# Substitutions in a minibinder against a VOC domain-containing protein

The target is a VOC domain-containing protein from *Noviherbaspirillum sedimenti*, or possibly one domain of it. Its site combines a helix bearing both hydrophobic and charged side chains with neighbouring strands and loops.

Target sequence: MLINKPVRQFAYVVRDIEEACHHWINVFGAGPFFHVPHLKVAKQLYRGEPSREDSSHALGFCGNINIQLIQQHNDAPSMYRDMYPDGGQGFHHMMFFTDEFEFDRSRMVENGCPVVEEIFEQGKHGGGRIAYVDARDKVGGFIEIYEDNPVIRELFAAWKAEHDRWDRKTDPIRLIG

Starting minibinder, 67 residues: MSEEEKKNLEELKIDKEIIKEELKNGDSIYVVLLKIYVSALKMAVKNKVITAKEALEKLDKLIDYVL

A model of the two together, with the target as the first chain:
């Protein structure tokens, strides 16, 4: 039943990603944000079909929690449109790292949270699997199960350090491209 | 095996090949993460928190894992 792992990220669907970044910076002291426009991830399936969403993502720390802001540009089916079918804004999902990916994924499915989106193993060494389960009837959103790996851990450490020493002004939104 | 079953298996195989080709579009998640990591390291070097040599050593350690 239980995912005995701490929440690492909260993600939100937004109508305008740059406006949302500035709101989080100016009100919550989040940032800096790393903005990945029109992100296309290899091996991404939505409900068993190749994902056709066109979405941009901005990620940054707010205290000890990573914040992800997501703008979908098209009307393709997606888990974001599952939550906000008319283009609304709000909370979408929380994320955990796991070294027990298959177990945690199966536990969620067995407890009534079906897999909606998957990103399969990447690279020559495997790993980096991600699954999103629909937990709206349980916790009011989706849950992202993220397979732990050295890259994400080093990135999170560097990200947190950058947030902690950031002057709150310089290069608040950094385009990744 | 019936003719219909052979036909369905062939159609399934074709569908799998189309799905495999479509799934190659885009960056691996590791590449996306690495791009962000490089941006964070560049800022750390700019702010003199680490040296350029230290940043390259951190990156080199992860490139072997990614590639």
């Amino acid at each position: 039943m239980l995912i005995n792992k701490p929440v690492r990220q909260f993600a939100y669907v937004v109508r305008d990603i740059e406006e949302a970044c500035h709101h989080w910076i100016n009100v919550f002291g989040a940032g800096p944000f790393f903005h990945v426009p029109h992100l296309k991830v290899a091996k991404q399936l939505y409900r068993g079909e190749p994902s056709r969403e066109d979405s941009s993502h901005a990620l940054g720390f707010c205290g000890n929690i990573n914040i992800q802001l997501i703008q979908q540009h098209n009307d393709a089916p997606s888990m974001y449109r599952d939550m906000y079918p008319d283009g609304g804004q709000g909370f979408h999902h929380m994320m955990f790292f796991t070294d027990e990916f298959e177990f945690d994924r199966s536990r969620m499915v067995e407890n009534g949270c079906p897999v909606v989106e998957e990103i399969f193993e990447q690279g020559k060494h495997g790993g980096g699997r991600i699954a999103y389960v629909d937990a709206r009837d349980k916790v009011g959103g989706f849950i992202e199960i993220y397979e732990d790996n050295p890259v994400i851990r080093e990135l999170f450490a560097a990200w947190k350090a950058e947030h902690d020493r950031w002057d709150r002004k310089t290069d608040p939104i950094r385009l990744i491209g | 095996m019936s003719e219909e079953e052979k036909k369905n298996l062939e159609e399934l195989k074709i569908d799998k090949e189309i799905i495999k080709e479509e799934l190659k579009n885009g960056d691996s998640i590791y590449v996306v993460l690495l791009k962000i990591y490089v941006s964070a390291l560049k800022m750390a070097v700019k702010n003199k928190v680490i040296t350029a040599k230290e940043a390259l050593e951190k990156l080199d350690k992860l490139i072997d894992y990614v590639l």

All structures and outcomes here are computed predictions, and none comes from a binding experiment. Each trial modifies the baseline, the best design so far, and is compared with it. Substituted residues always belong to the binder.

## Trial 1: A40V+V49K

Ala40, in the binder's first helix, grazes target Phe34, Ala158 and Glu162, while loop residue Val49 rests against target Arg165.

Predicted affinity increases, and both substitutions enter the baseline. Val40 packs against target Phe34, Ala158, Trp159 and Glu162, whereas Lys49 sits beside the like-charged Arg165. Better filling at position 40 is the likelier benefit, though neither change is tested alone.

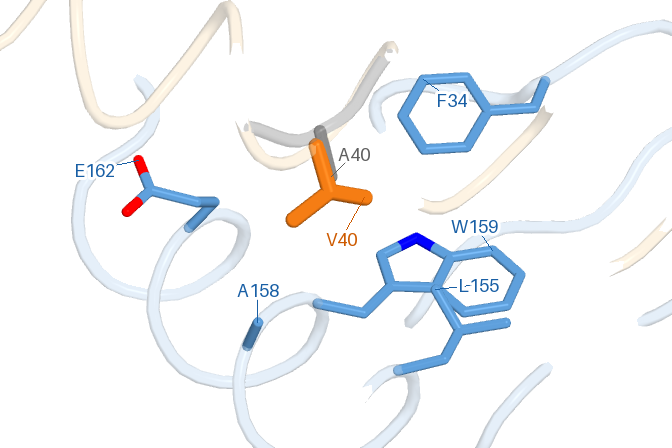
A40V, with the old side chain gray, the new one orange, and target residues including Phe34 and Trp159 blue. The close-ups each come from a single predicted structure, whose polar contacts are dashed; the text follows the consensus of the predictions, so the two can differ.

## Trial 2: L33V

Leu33, in the first helix, lies on a hydrophobic patch of target Val151, Ile152 and Leu155.

The substitution is predicted to be tolerated, without displacing the baseline. Valine reaches the same residues, which suggests that a shorter hydrophobic side chain suffices.

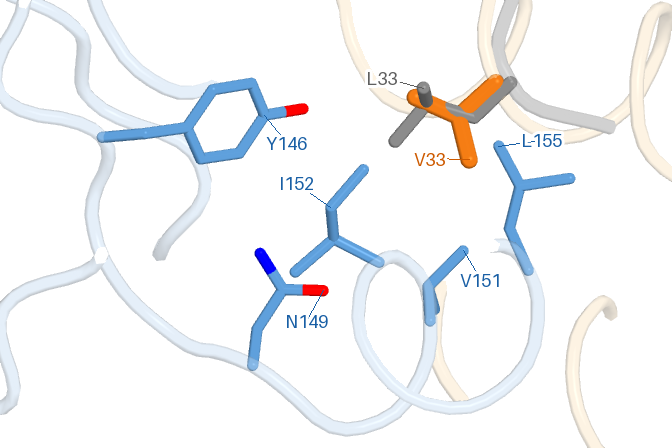
L33V beside target Val151, Ile152 and Leu155.

## Trial 3: L33Y

The same leucine, on the same patch, now becomes an aromatic residue.

The design ranks about level, so Leu33 stays. Tyrosine keeps target Ile152 and Leu155 and trades Val151 for Tyr146, apparently an even exchange.

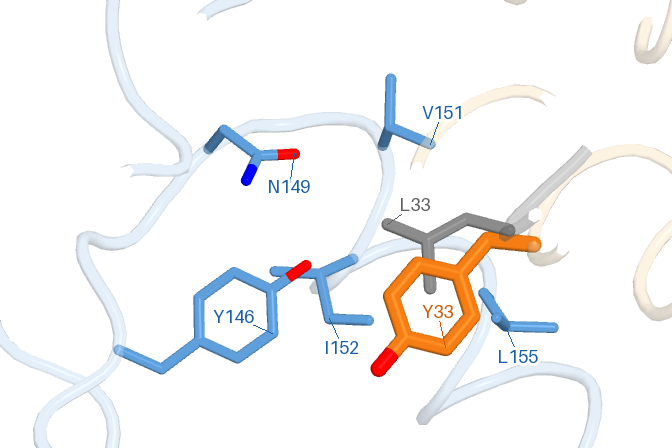
L33Y beside target Tyr146, Ile152 and Leu155.

## Trial 4: Y37R

Tyr37, a helical turn further along, lies against target Glu154 and Leu155 and hydrogen-bonds to the glutamate.

Predicted affinity decreases sharply. Arginine retains only Leu155 and forms no salt bridge with Glu154. The ring probably supplies a fit that a flexible, positive side chain cannot reproduce.

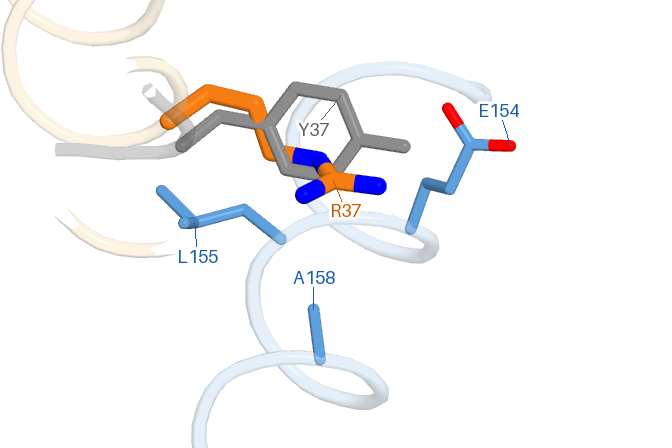
Y37R near target Glu154, Leu155 and Ala158.

## Trial 5: K49E+L67V

Lys49 adjoins target Arg165, and the backbone of the terminal Leu67 hydrogen-bonds to target Lys124.

This pair ranks lower. Glu49 gains a salt bridge with Arg165 but approaches the negative target Glu162, and Val67 loses the backbone bond. Either cost may outweigh the new ion pair.

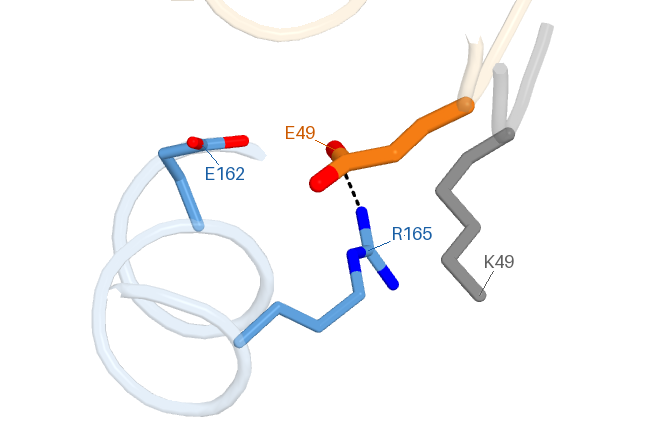
K49E with target Glu162 and Arg165.

## Trial 6: S28K+Y30F+K49E

Loop residue Ser28 brushes target Ala42, and Lys49 meets target Arg165. Tyr30, in the first helix, contacts target Gln122, Gly123, Asn149 and Val151 and hydrogen-bonds to the Gly128 backbone.

The combination is predicted to be very damaging. Phe30 touches only target Gln122 and Gly127, Lys28 makes little contact, and Glu49 stays on Arg165. Losing the tyrosine hydroxyl and the hydrogen bond is a plausible cause.

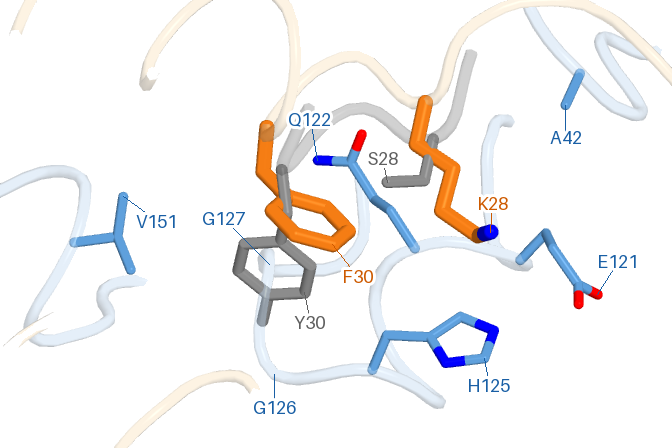
S28K+Y30F near target Ala42, Gln122 and Gly127.

## Trial 7: G26S+Y37R+S39K

Gly26 skims the target loop from Lys40 to Ala42. Tyr37 engages target Glu154 and Leu155, and Ser39 sits on target Phe34.

The design ranks far lower. It cannot be placed reliably on the target, so its contacts are unknown. Y37R, already damaging alone in the predictions, may be enough to explain this.

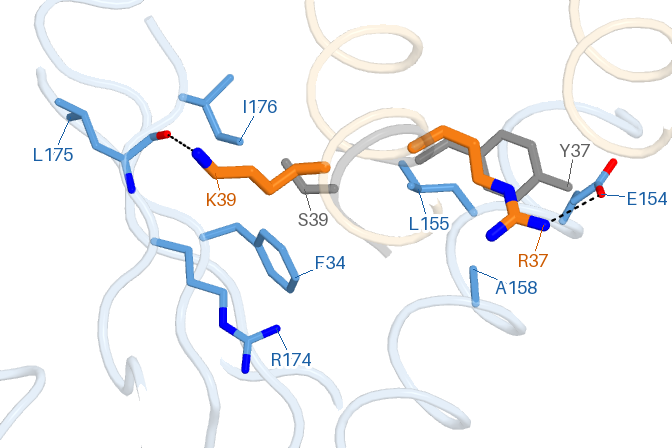
Y37R+S39K with target Phe34, Glu154 and Leu155.

## Trial 8: I36E+S39T+A44M

Along the first helix, Ile36 nestles against target Phe34, Leu155 and Trp159. Ser39 also meets Phe34, and Ala44 touches target Glu162.

Predicted affinity decreases. Thr39 adds target Ile176 and Met44 keeps Glu162, while Glu36 lies among target Val36, Leu155, Trp159 and Ile176. Stripping water from a carboxylate in such oily surroundings is probably costly.

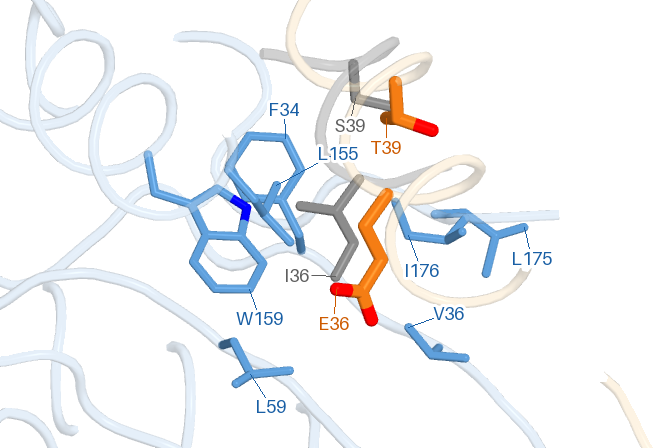
I36E+S39T among target Phe34, Leu155, Trp159 and Ile176.

## Trial 9: Y30F+L33Y+Y65L

Tyr30 bonds to target Gly128, and Leu33 covers its hydrophobic patch. Tyr65, in the second helix, contacts target His125 and Pro150.

A large decrease in predicted affinity follows. Phe30 keeps only target Val151, and Leu65 only Pro150. Tyr33 makes the same contacts as when tolerated alone, so suspicion falls on the other substitutions.

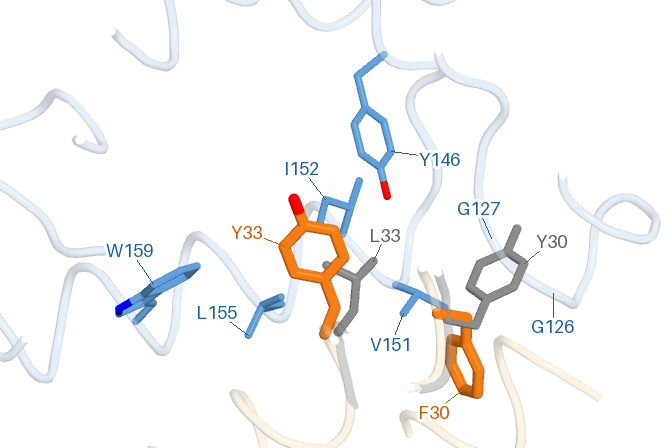
Y30F+L33Y near target Tyr146, Val151 and Leu155.

## Trial 10: E22Q+V40I+M43Q

Loop residue Glu22 forms a salt bridge with target Arg52. Val40 sits by target Phe34 and Trp159, and Met43 reaches target Pro32, Glu162 and Arg174.

Predicted affinity is essentially unchanged, and the baseline stands. Gln22 disengages, Ile40 keeps the aromatic contacts, and Gln43 retains only Glu162. The contacts do not explain why these losses are tolerated.

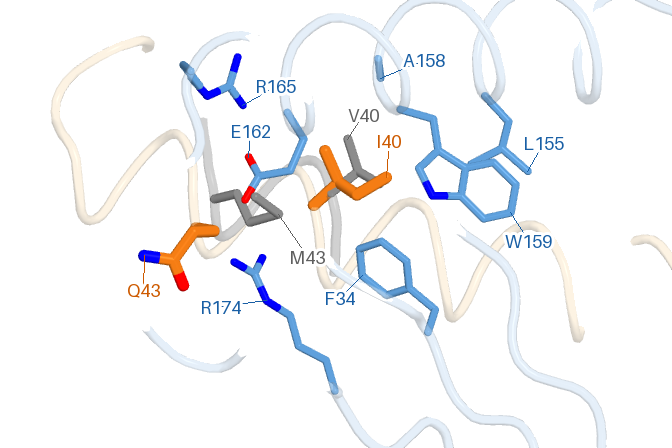
V40I+M43Q beside target Phe34, Trp159 and Glu162.

## Trial 11: V45I+N47K+Y65E

Late in the first helix, Val45 has no lasting target contact, and Asn47 hydrogen-bonds to target Glu162. Tyr65 leans on target His125 and Pro150, with a backbone bond to the histidine.

The set is predicted to be advantageous and is carried forward. Ile45 remains off the interface, while Lys47 and Glu65 make only glancing contacts, leaving the gain unexplained. Attraction to target Glu162 and Lys124, respectively, is one possibility.

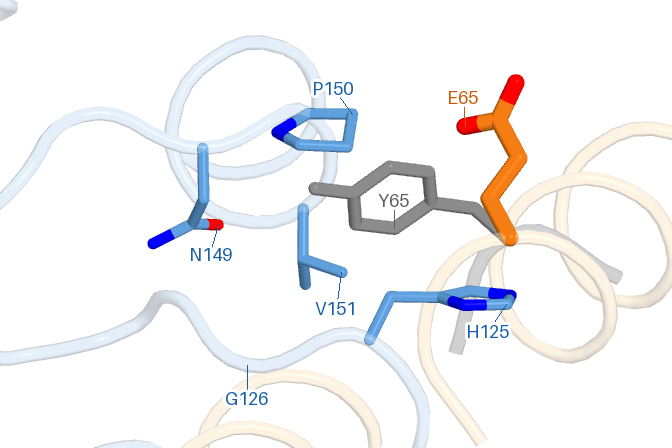
Y65E near target His125 and Pro150.

## Trial 12: E22A+L34K

Glu22 touches target Pro50 and pairs with Arg52, while Leu34, in the first helix, contacts target Val151.

This design ranks much lower. Neither new residue holds a contact, the binder shifts, and its Leu23 leaves target Lys43 and Leu45. Since losing the salt bridge is tolerated in trial 10, replacing the hydrophobic Leu34 with a charge is the stronger suspect.

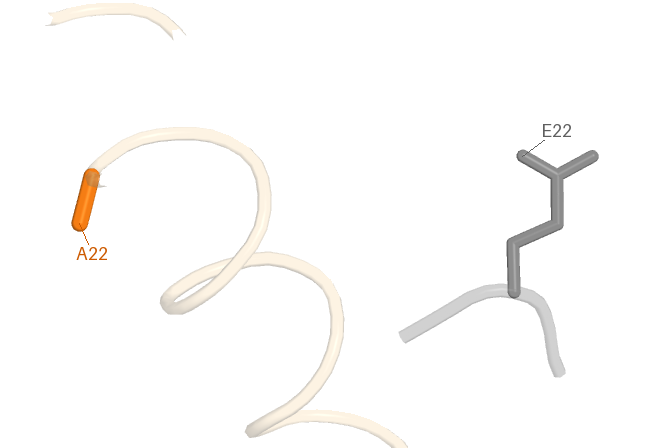
E22A, with the earlier binder superimposed on the new pose and no target residue near enough to draw.

## Trial 13: G26I+Y30F+V40I

Gly26 lies lightly against the target's Lys40 loop. Tyr30 bonds to the backbone of target Gly126 and Gly128, and Val40 adjoins target Phe34 and Trp159.

Predicted affinity decreases steeply. The binder moves, Ile26 meets target His125, and Phe30 loses both bonds, though it gains a backbone bond to target Gln122. Ile40 preserves valine's contacts, pointing to the lost hydroxyl or the stiffer loop as likelier causes.

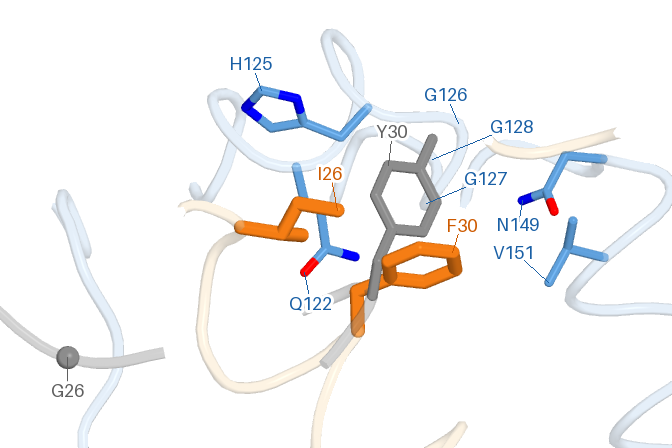
G26I+Y30F near target Gln122, His125 and Gly128.

## Trial 14: D27H+E65K

Loop residue Asp27 pairs backbone to backbone with target Lys40 and Ala42. Glu65 grazes target Lys124, His125 and Pro150.

Together these are predicted to be severely damaging. His27 contacts Lys40 and Val41 of the target but keeps only the Ala42 bond, and Lys65 rests on Pro150. Both changes remove negative charge near a target lysine, which may account for the drop.

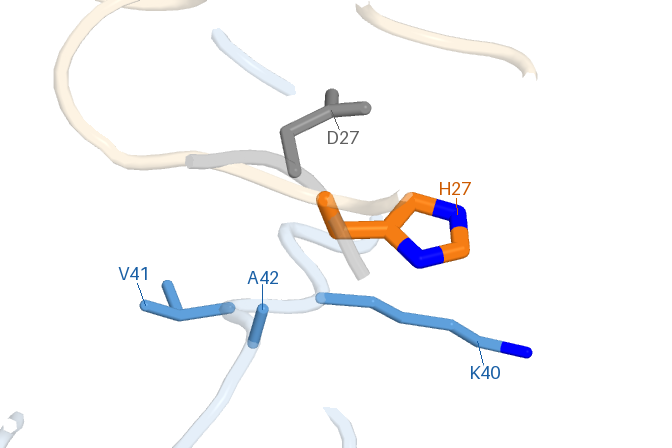
D27H beside target Lys40, Val41 and Ala42.

## Trial 15: K35E

Lys35, in the first helix, contacts target Ile176 and Gly177 and hydrogen-bonds to the latter's backbone.

The design ranks higher and becomes the baseline. Glu35 keeps only Ile176, so local contacts do not explain the gain. Elsewhere, binder Asp27 settles against target Lys40, Val41 and Ala42 as binder Glu22 and Leu23 lose contacts, so a wider readjustment may be responsible.

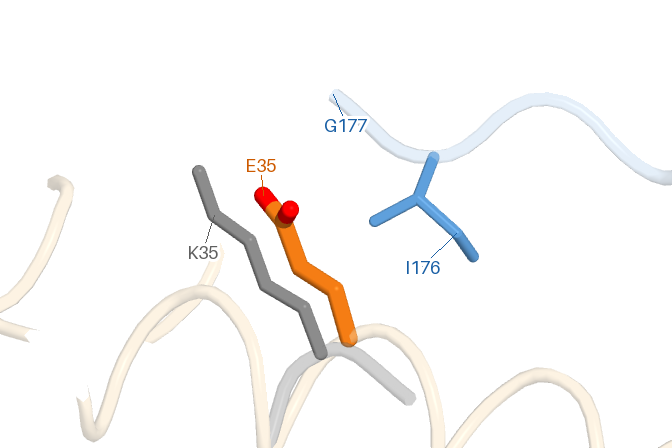
K35E next to target Ile176 and Gly177.

## Trial 16: L33V+E35Q+M43Y

Leu33 occupies its hydrophobic patch, and Glu35 touches target Ile176. Met43 fits among target Pro32, Glu162, Trp166 and Arg174.

Predicted affinity decreases. Val33 loses target Val151, and Gln35 keeps Ile176. Tyr43 hydrogen-bonds to target Asp171 but gives up Pro32, Glu162 and Trp166. Given that L33V alone is tolerated earlier, the bulky ring or the lost charge at position 35 probably matters more.

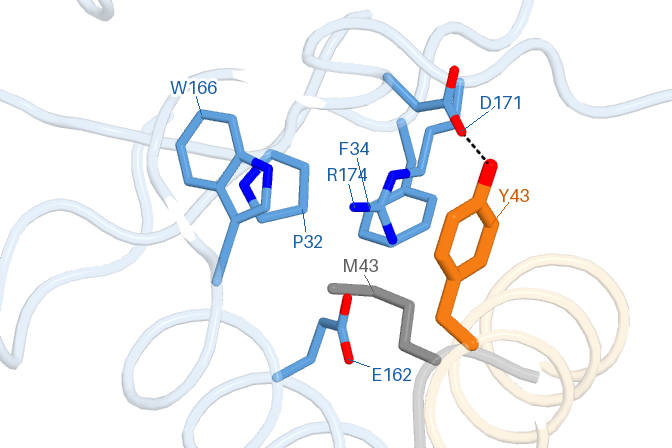
M43Y among target Pro32, Trp166, Asp171 and Arg174.

## Trial 17: G26Y+D27E

Gly26 now has no persistent contact, while Asp27 lies along target Lys40, Val41 and Ala42.

The pair ranks lower. Tyr26 scarcely reaches target Gly123, and Glu27 holds only Ala42. The longer acid may fit less snugly, or the loop may need glycine's flexibility.

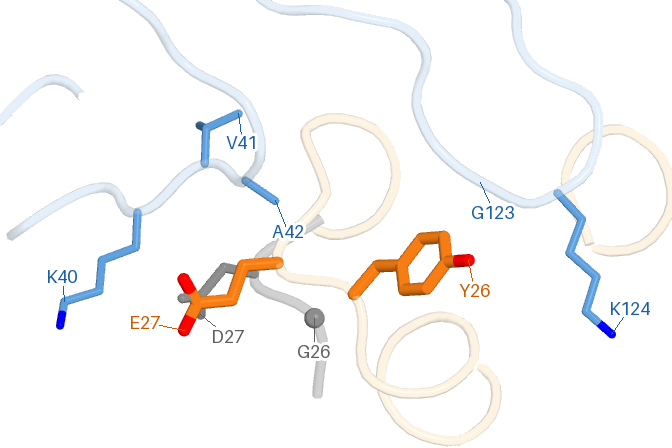
G26Y+D27E near target Lys40, Ala42 and Gly123.

## The final design

The best design is that of trial 15, carrying K35E+A40V+V45I+N47K+V49K+Y65E. It ranks far higher than the start, and its interface is predicted with confidence.

Final sequence: MSEEEKKNLEELKIDKEIIKEELKNGDSIYVVLLEIYVSVLKMAIKKKKITAKEALEKLDKLIDEVL

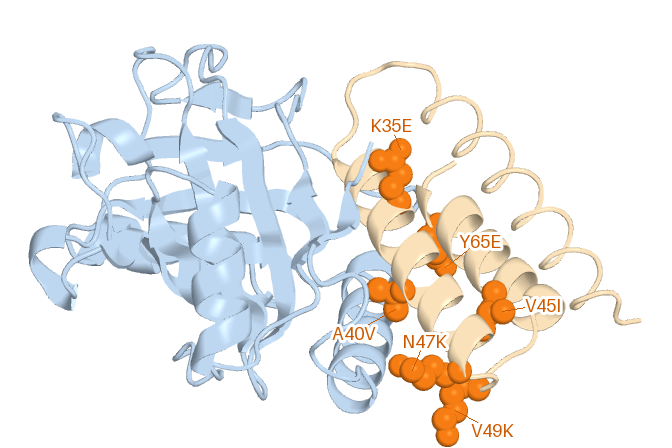
The final complex, with the target pale blue, the binder pale orange and substituted side chains as orange spheres.

## What this target wants from a binder

The predictions favor a hydrophobic face on the binder's first helix. Leu33 covers target Val151, Ile152 and Leu155, Ile36 and Val40 cover target Phe34 and Trp159, and Met43 reaches target Pro32 and Trp166. Position 33 also accepts valine or tyrosine.

Tyrosine is favored at binder positions 30 and 37, combining packing with hydrogen bonds to the target's glycine-rich loop and Glu154. The case for Tyr37 is direct, whereas Tyr30 is only ever replaced alongside other residues. Glutamate is preferred to lysine at binder position 35, and combined substitutions more tentatively support the binder's Gly26, Asp27 and Glu65.

The predictions argue against arginine at binder position 37 and, less certainly, against phenylalanine at 30, lysine at 34, glutamate at 36 and tyrosine at 43.